Engineer: The target is a bacterial DUF5666 domain-containing protein, possibly just one domain of it: MKKITLTLAGALVMLTIACSQQPSSTSSQTSAPAEQSQAAAPATGAHTFSGEIMDSMCAGMGGHEQMLQGGKVKNAKECTLACIKMGATYVLYNSASKTTYQLDDQKKPEQFAGEKVTVTGSLDAATNTIHIENIALTTS

The starting binder is a nanobody: QLQLVESGGGLVQAGGSLRLSCTASGSTYIMGWFRQGPGKEREFVAYINESGDNTYYADSVKGRFTISRDNAKNTLYLQMNSLKSEDTAVYYCAAQRNKNTLNFVWGKGTRVTVSS

The two are predicted to dock like this:
Amino acid sequence: MKKITLTLAGALVMLTIACSQQPSSTSSQTSAPAEQSQAAAPATGAHTFSGEIMDSMCAGMGGHEQMLQGGKVKNAKECTLACIKMGATYVLYNSASKTTYQLDDQKKPEQFAGEKVTVTGSLDAATNTIHIENIALTTS
Amino acid sequence: QLQLVESGGGLVQAGGSLRLSCTASGSTYIMGWFRQGPGKEREFVAYINESGDNTYYADSVKGRFTISRDNAKNTLYLQMNSLKSEDTAVYYCAAQRNKNTLNFVWGKGTRVTVSS
């Protein structure tokens, strides 16, 4: 869409003719707000992020340990799915760095609940959110 | 800054009851109770969702403890019945500020001692 703007700069002549000759039924002047979003170019390279697909509640506590010690859930998958049913969201939790990333897609992570994965995508640093391109189990 | 203040802890005989309260300084999303016994790691006790109609309990307390909330008062409750010596712990309130908040806010805890 931007490739046309400079080529049509010479169209000033056509605009003057159209505006001066039609005062009646087709005078629409769109005052489009001249909002120039400074669109930063998106990060073009896919990045990889490692961690566990976890619920936001357990991630906020630093892992599943406190839920597992309560005896209600038996493993990381059960812990994650139980908290999602309570209204938590899927996140990517790296236990080594204690880093938690939000995930934009809330459907793709479901099949990986409680699993160690590698997520490919772009990071929105302002929201600490990964825009998921791919999720794969981390081979151990 | 969301703040949580627990109350209602104390000394009680085995078989007795206590009711814990946790007052939040503002509205909250998911809330829960956790506890830490002497020489033990902190463990999950119960969760409750925002509307209060979905609850989740640790096996060790199911049937004896009841979690509830009163959103008009920004208050979370834990009714503890049929208390056992193993229920002796510091009880902590925890809450999410809203659905999009990754971190939990924690209270300072209230001590419950169950004597045999």
């Amino acid at each position: 869409m931007k490739k046309i703007t400079l080529t049509l700069a010479g169209a000033l002549v056509m605009l003057t003719i159209a505006c001066s000759q039609q005062p009646s039924s087709t005078s629409s002047q769109t005052s489009a707000p001249a909002e120039q979003s400074q669109a930063a170019a998106p990060a073009t390279g896919a990045h990889t992020f490692s961690g566990e697909i976890m619920d936001s509640m357990c991630a906020g506590m630093g892992g599943h340990e406190q839920m597992l010690q309560g005896g209600k859930v038996k493993n990381a998958k059960e812990c994650t799915l139980a908290c999602i049913k309570m209204g938590a969201t899927y996140v990517l939790y790296n236990s080594a760095s204690k880093t938690t990333y939000q995930l934009d897609d809330q459907k793709k992570p479901e099949q990986f609940a409680g699993e160690k994965v590698t997520v490919t995508g772009s990071l929105d640093a302002a929201t600490n959110t990964i825009h998921i391109e791919n999720i794969a189990l981390t081979t151990s | 800054q969301l703040q949580l203040v627990e109350s209602g802890g104390g000394l009680v005989q085995a078989g007795g009851s206590l009711r814990l309260s946790c007052t939040a300084s503002g509205s909250t999303y998911i809330m829960g109770w956790f506890r830490q016994g002497p020489g033990k790691e902190r463990e999950f006790v119960a969760y409750i969702n925002e509307s209060g109609d979905n609850t989740y309990y640790a096996d060790s307390v199911k049937g004896r403890f009841t979690i509830s909330r009163d959103n008009a008062k920004n208050t979370l409750y834990l009714q503890m019945n049929s208390l056992k010596s193993e229920d002796t712990a510091v009880y902590y309130c925890a809450a999410q500020r809203n659905k999009n908040t990754l971190n939990f806010v924690w209270g300072k805890g209230t001590r419950v001692t169950v004597s045999s």

Where do they meet?

Analyst: At a patch built around target methionines M57, M61, M67 and M86, bordered by loops and by strand residues T100 and Q102. Every structure and binding outcome here is computed, not measured. Numbering runs sequentially along each chain, without an antibody scheme, and from here on residues are the binder's unless labelled as the target's.

Engineer: The first round is Q96R/K99P/L102F. Q96 grazes target S56 and M57, K99 rests on target T89, and L102 on target T100 and Q102. I'm curious whether this leaves the target bound more firmly.

Analyst: No, far less firmly in the prediction. No reliable pose emerges, so contacts cannot identify the cause, though proline might distort the loop.

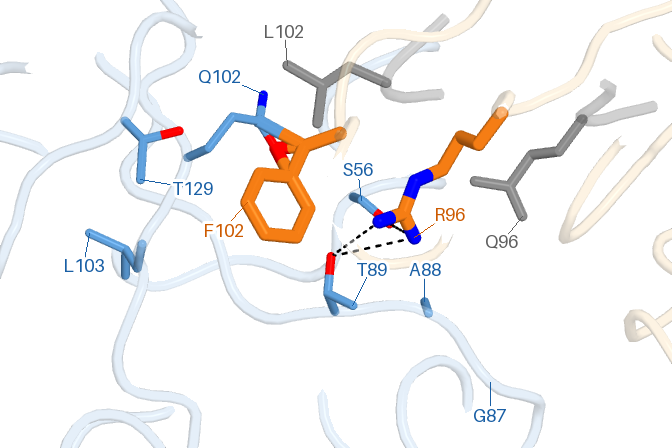
L102F and Q96R near target S56, T89 and Q102, with old side chains gray, new ones orange and target residues blue. The close-ups each come from a single predicted structure, whose polar contacts are dashed; the text goes by what most predictions agree on, which may be fewer bonds.

Engineer: In I48V/F104R, I48 grazes target M86 and F104 lies against target M57. Is my colleague right that this variant binds more poorly?

Analyst: No, predicted binding is comparable, so the start stays. V48 still grazes, and R104 only brushes target M57, G60 and M61. Phenylalanine may be contributing little here.

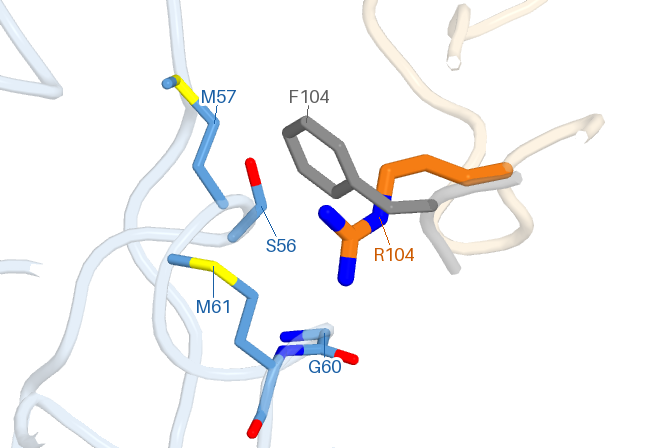
F104R near target M57, G60 and M61.

Engineer: N54 skims target K85 and M86, N100 skims target Q102, and L102 meets target T100 and Q102. Any binding penalty from N54I/N100Y/L102V?

Analyst: None; it's a predicted bonus, and this becomes the running best. Y100's backbone hydrogen-bonds to target Q102, V102 sits against target A59 and T100, and I54 remains peripheral. Y56 gains a bond to the backbone of target V73, while R42 loses its bond to target Q66. The loop may seat better, but no substitution is isolated.

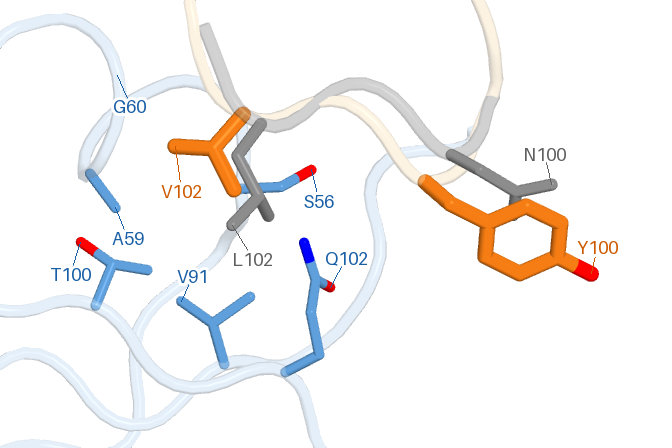
L102V and N100Y near target A59, T100 and Q102.

Engineer: I30 contacts target M57, M86 and A88; Y56, target M67, K72 and V73; F104, target M57, G60 and M61. How's binding affected by I30R/Y56F/F104I?

Analyst: Very negatively in the prediction, with no dependable pose. Putting charge among methionines or removing Y56's hydrogen-bonding hydroxyl could be responsible.

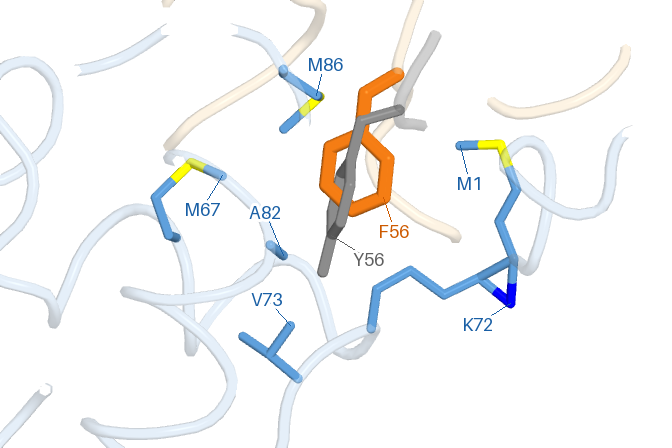
Y56F near target M67, K72 and V73.

Engineer: I30 and N49 both touch target M86. I'd appreciate your insight on whether I30V/N49D holds the target more firmly than the running best.

Analyst: No, it is modelled as much weaker, and its placement is uncertain. Valine may underfill the patch, or aspartate's charge may suit it poorly.

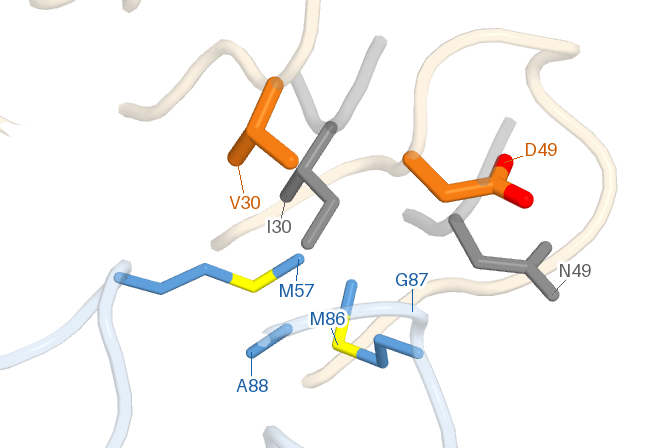
I30V and N49D near target M57, M86 and A88.

Engineer: Y29 bonds to target G87's backbone, Q96 grazes target S56 and M57, and V102 touches target A59 and T100. My colleague expects poorer binding from Y29L/Q96Y/V102Y. Do you agree?

Analyst: Yes, predicted binding is poorer. Y96 hydrogen-bonds to target S56 and Y102 to target Q102, but L29 has no lasting contact. Losing Y29's hold may outweigh those additions.

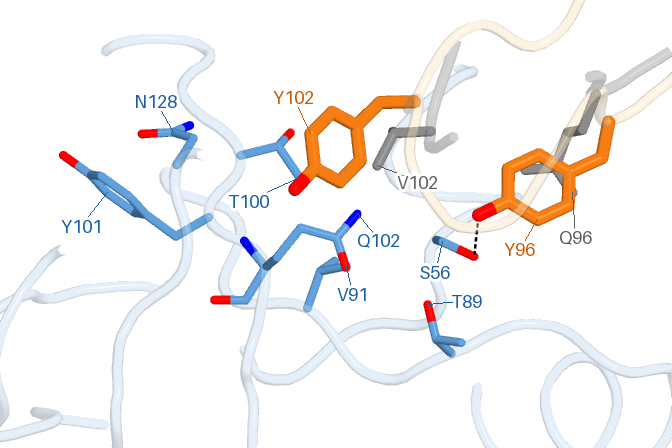
V102Y and Q96Y near target S56, V91 and Q102.

Engineer: T101 has no consistent contact, while F104 lies across target M57, G60 and M61. Any penalty from T101V/F104W?

Analyst: None; it's a large predicted bonus, giving a new running best. W104 keeps that packing and hydrogen-bonds to target M57's backbone, using a ring NH that phenylalanine lacks. F44 and Q96 gain bonds to target Q66 and S56, respectively. V101 only grazes the target, so tryptophan is the likelier contributor, though the two changed together.

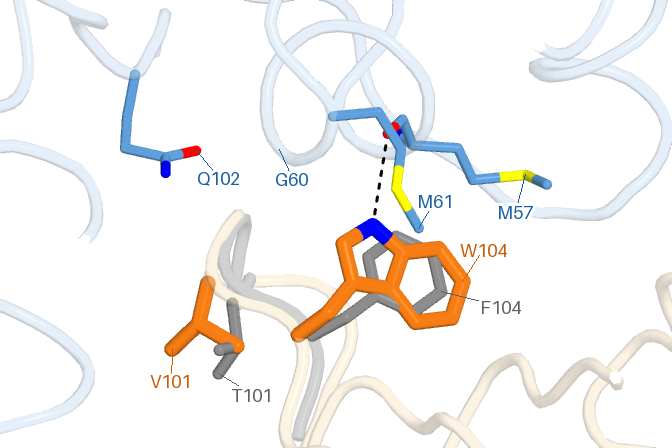
F104W and T101V near target M57, G60, M61 and Q102.

Engineer: Y47 spans target M57, M67 and M86, and N103 has no regular partner. How's binding affected by Y47V/N103F?

Analyst: Negatively, as computed. V47 no longer reaches target M67, and F103 finds no partner. Valine is probably too small for this methionine cluster.

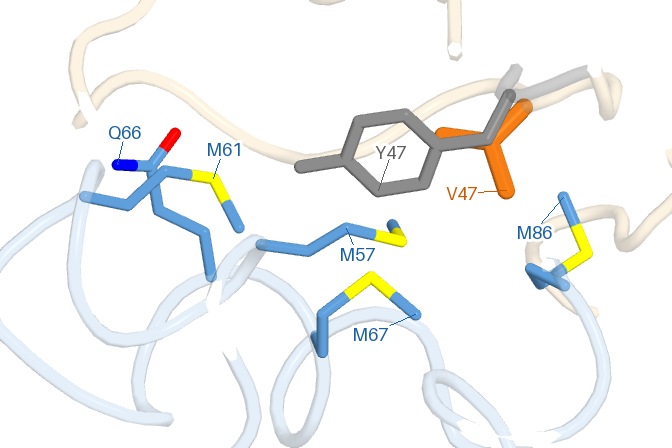
Y47V near target M57, M67 and M86.

Engineer: I48 brushes target M86, V101 brushes target S56 and Q102, and W104 bonds to target M57. I'm curious whether I48V/V101H/W104I binds more firmly.

Analyst: No, far less firmly in the model. I104 loses that bond and the contact with target M61, H101 stays unengaged, and the pose shifts, loosening F44 from target Q66 and G70. Tryptophan may help position the whole binder.

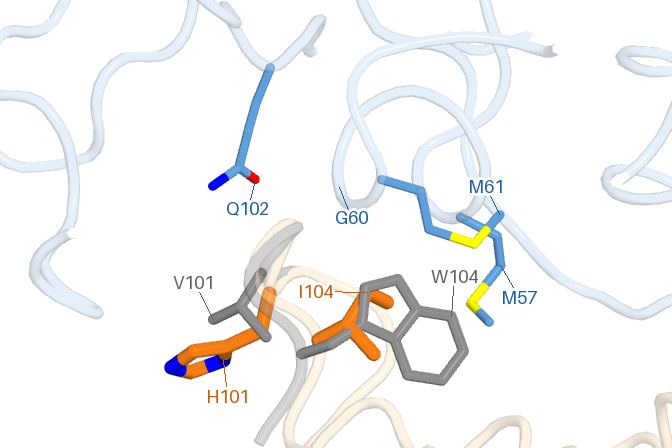
W104I and V101H near target M57, G60, M61 and Q102.

Engineer: V101 only skims the target, while V102 rests on target S56 and T100. Is it true, as my colleague thinks, that V101S/V102S binds more poorly?

Analyst: No, expected binding is comparable, and the running best stands. S102 keeps target S56 but not target T100, and Y100's backbone bond disappears. Neither valine seems essential.

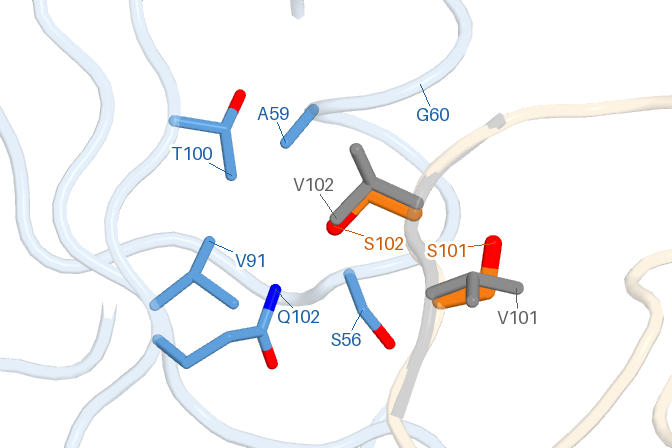
V102S and V101S near target S56, T100 and Q102.

Engineer: Any penalty from V101Y/N103P, where V101 makes only glancing contact and N103 none that lasts?

Analyst: None predicted, and no bonus either, so it isn't kept. Neither new residue engages the target steadily, which may explain the tolerance.

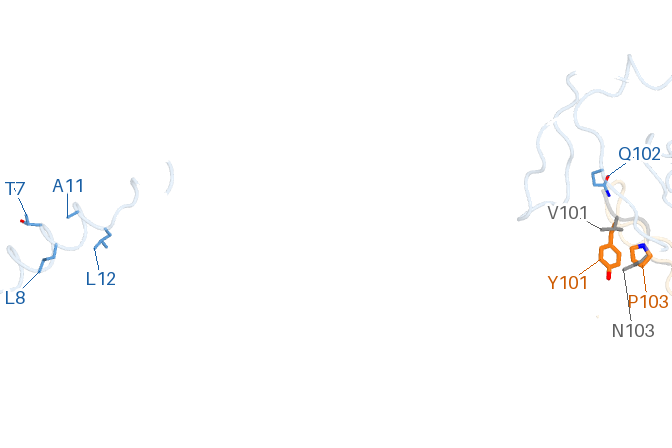
N103P and V101Y with target L8, L12 and Q102.

Engineer: V102 meets target S56 and T100, and W104 covers target M57, G60 and M61. How's binding affected by V102F/W104F?

Analyst: Very negatively, by prediction. F102 adds target Q102, but F104 retains only target M57, without the hydrogen bond. Extra bulk at 102 apparently cannot replace what tryptophan supplies.

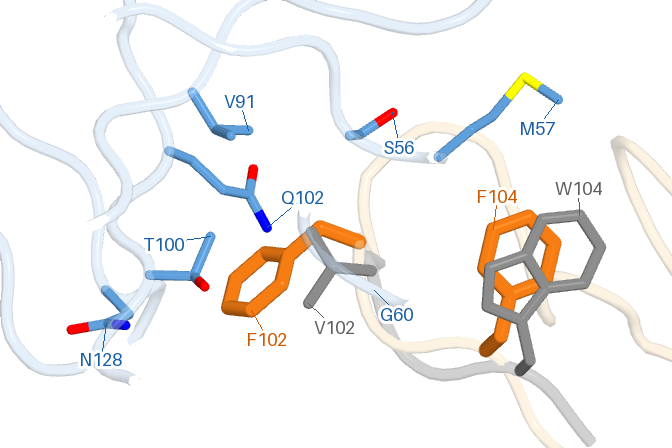
V102F and W104F near target M57, T100 and Q102.

Engineer: Y29 bonds to target G87, Y56 bonds to target V73 and touches target M67 and K72, and R97 has no stable contact. Does Y29F/Y56G/R97S leave the target bound more firmly?

Analyst: No, predicted binding is far weaker. F29 still touches target G87 but cannot bond, G56 scarcely reaches target K72, and S97 stays free. Losing both tyrosines' bonds and one ring is the likely cost.

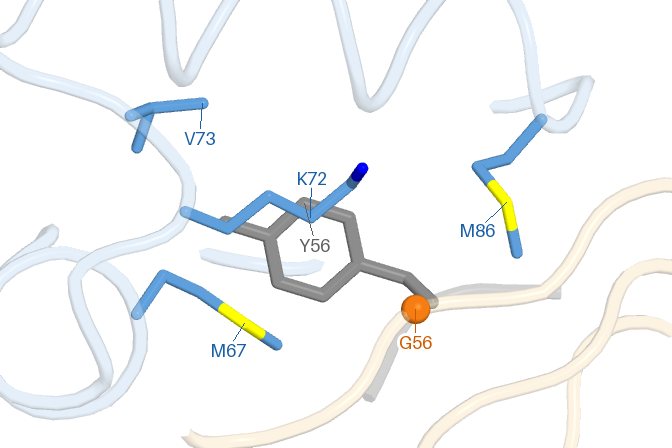
Y56G near target M67, K72 and V73.

Engineer: Y29 holds target G87, Y100's backbone bonds to target Q102, and V102 meets target S56 and T100. My colleague thinks Y29Q/Y100Q/V102L binds more poorly. Your opinion?

Analyst: The prediction agrees, by a wide margin. Q100 and L102 preserve their positions' contacts, but Q29 and I30 both let go of target G87. That points toward position 29 without isolating it.

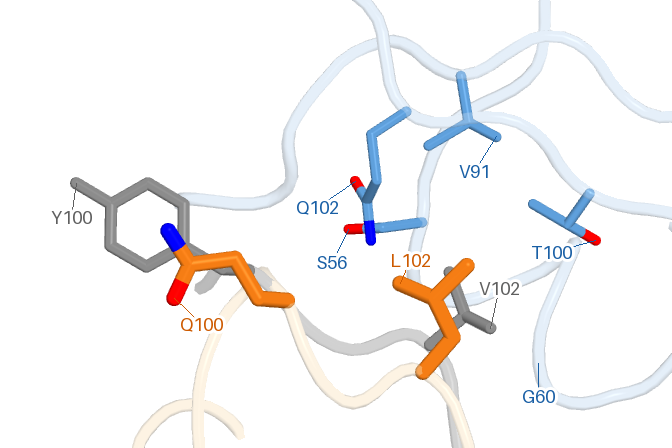
V102L and Y100Q near target S56, T100 and Q102.

Engineer: Y29 lies against target G87 and bonds to it, and Y47 touches target M57, M67 and M86. Any penalty from Y29R/Y47H?

Analyst: Yes, a large computed penalty. R29 keeps the bond but loses the packing, and the smaller, more polar H47 keeps only target M57. Nonpolar contact seems to matter alongside hydrogen bonding.

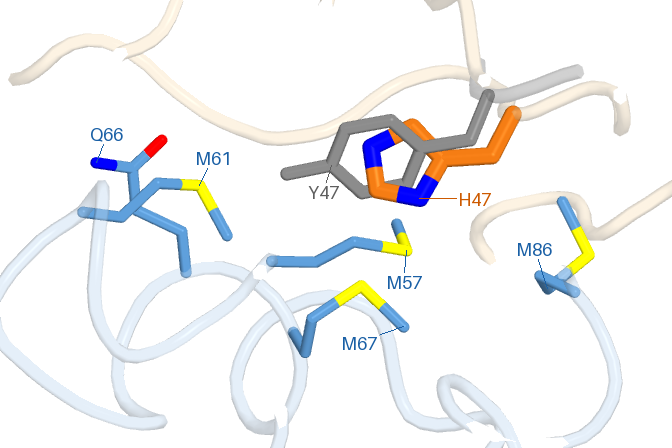
Y47H near target M57, M67 and M86.

Engineer: Y100 bonds to target Q102, V102 touches target S56 and T100, and W104 bonds to target M57. How's binding affected by Y100N/V102L/W104F?

Analyst: Very negatively in the model. N100 and L102 maintain the contacts, while F104 loses the bond along with target G60 and M61, and F44 releases target Q66 and G70. Suspicion again falls on removing tryptophan.

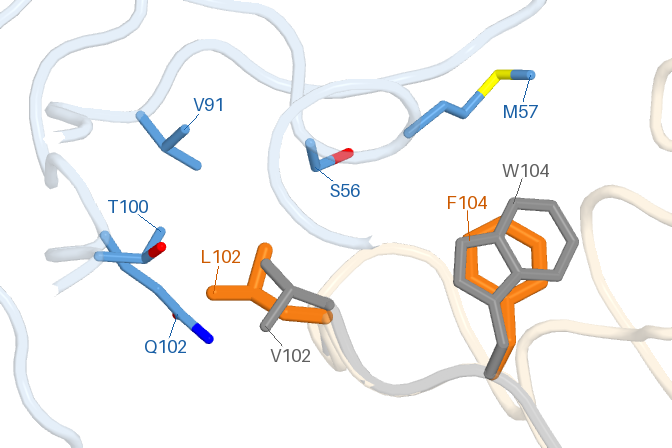
V102L and W104F near target S56, M57 and T100, with the old binder laid onto the new pose.

Engineer: Y47 sits among target M57, M67 and M86, and I48 grazes the last. I wonder whether Y47L/I48L binds more firmly.

Analyst: No, less firmly, as predicted. Both leucines keep the same partners, so local contacts don't explain it. F44 loses target Q66 and W106 loses target M61, suggesting altered seating.

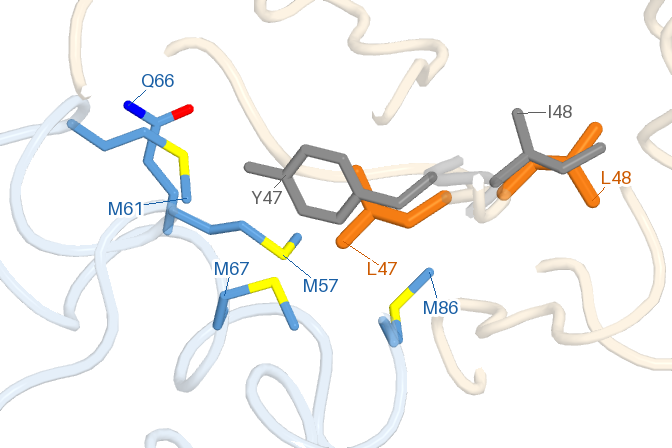
Y47L and I48L near target M57, M67 and M86.

Engineer: I54 skims target K85 and M86, V101 skims target S56 and Q102, and W104 covers target M57, G60 and M61. Is my colleague right that I54L/V101L/W104P binds more poorly?

Analyst: Yes, far more poorly in the prediction. The leucines make little contact, and P104 touches target G60 and M61 but loses target M57 as the pose shifts. Proline lacks a hydrogen-bond donor and may also bend the loop.

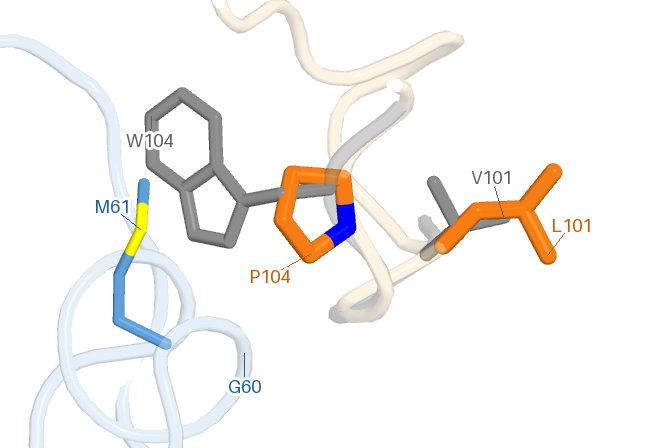
W104P and V101L near target G60 and M61, with the old binder laid onto the new pose.

Engineer: Which design is best overall?

Analyst: The one from round seven, carrying N54I/N100Y/T101V/L102V/F104W, with a confident modelled interface and far better predicted binding than the start: QLQLVESGGGLVQAGGSLRLSCTASGSTYIMGWFRQGPGKEREFVAYINESGDITYYADSVKGRFTISRDNAKNTLYLQMNSLKSEDTAVYYCAAQRNKYVVNWVWGKGTRVTVSS

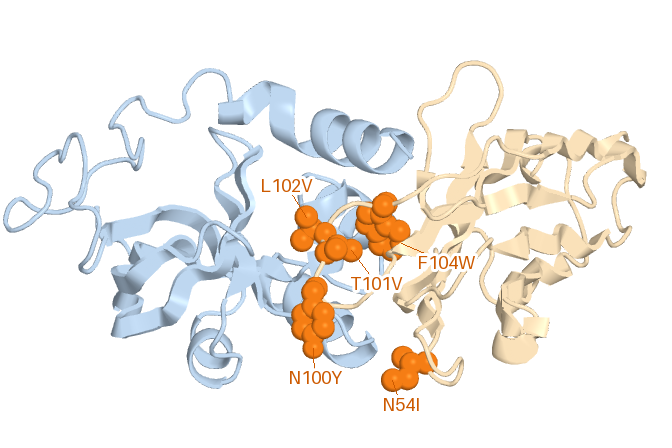
The final complex, with the target pale blue, the binder pale orange and side chains that differ from the start as orange spheres.

Engineer: What does this target want from a binder?

Analyst: The predictions favor covering its methionines with large nonpolar side chains while hydrogen-bonding to exposed backbone. W104 does both at target M57. Y47 and I30 cover the central patch, Y29 and Y56 reach the backbone of target G87 and V73, and F44 holds the edge at target Q66 and G70. Positions 101 and 103 look permissive, and valine or serine suffices at 102.

They disfavor replacing W104 with smaller residues, shrinking Y47, removing the hydroxyls of Y29 and Y56, and placing charge at 30 or 49. Since every round combines substitutions, these individual preferences remain inferences.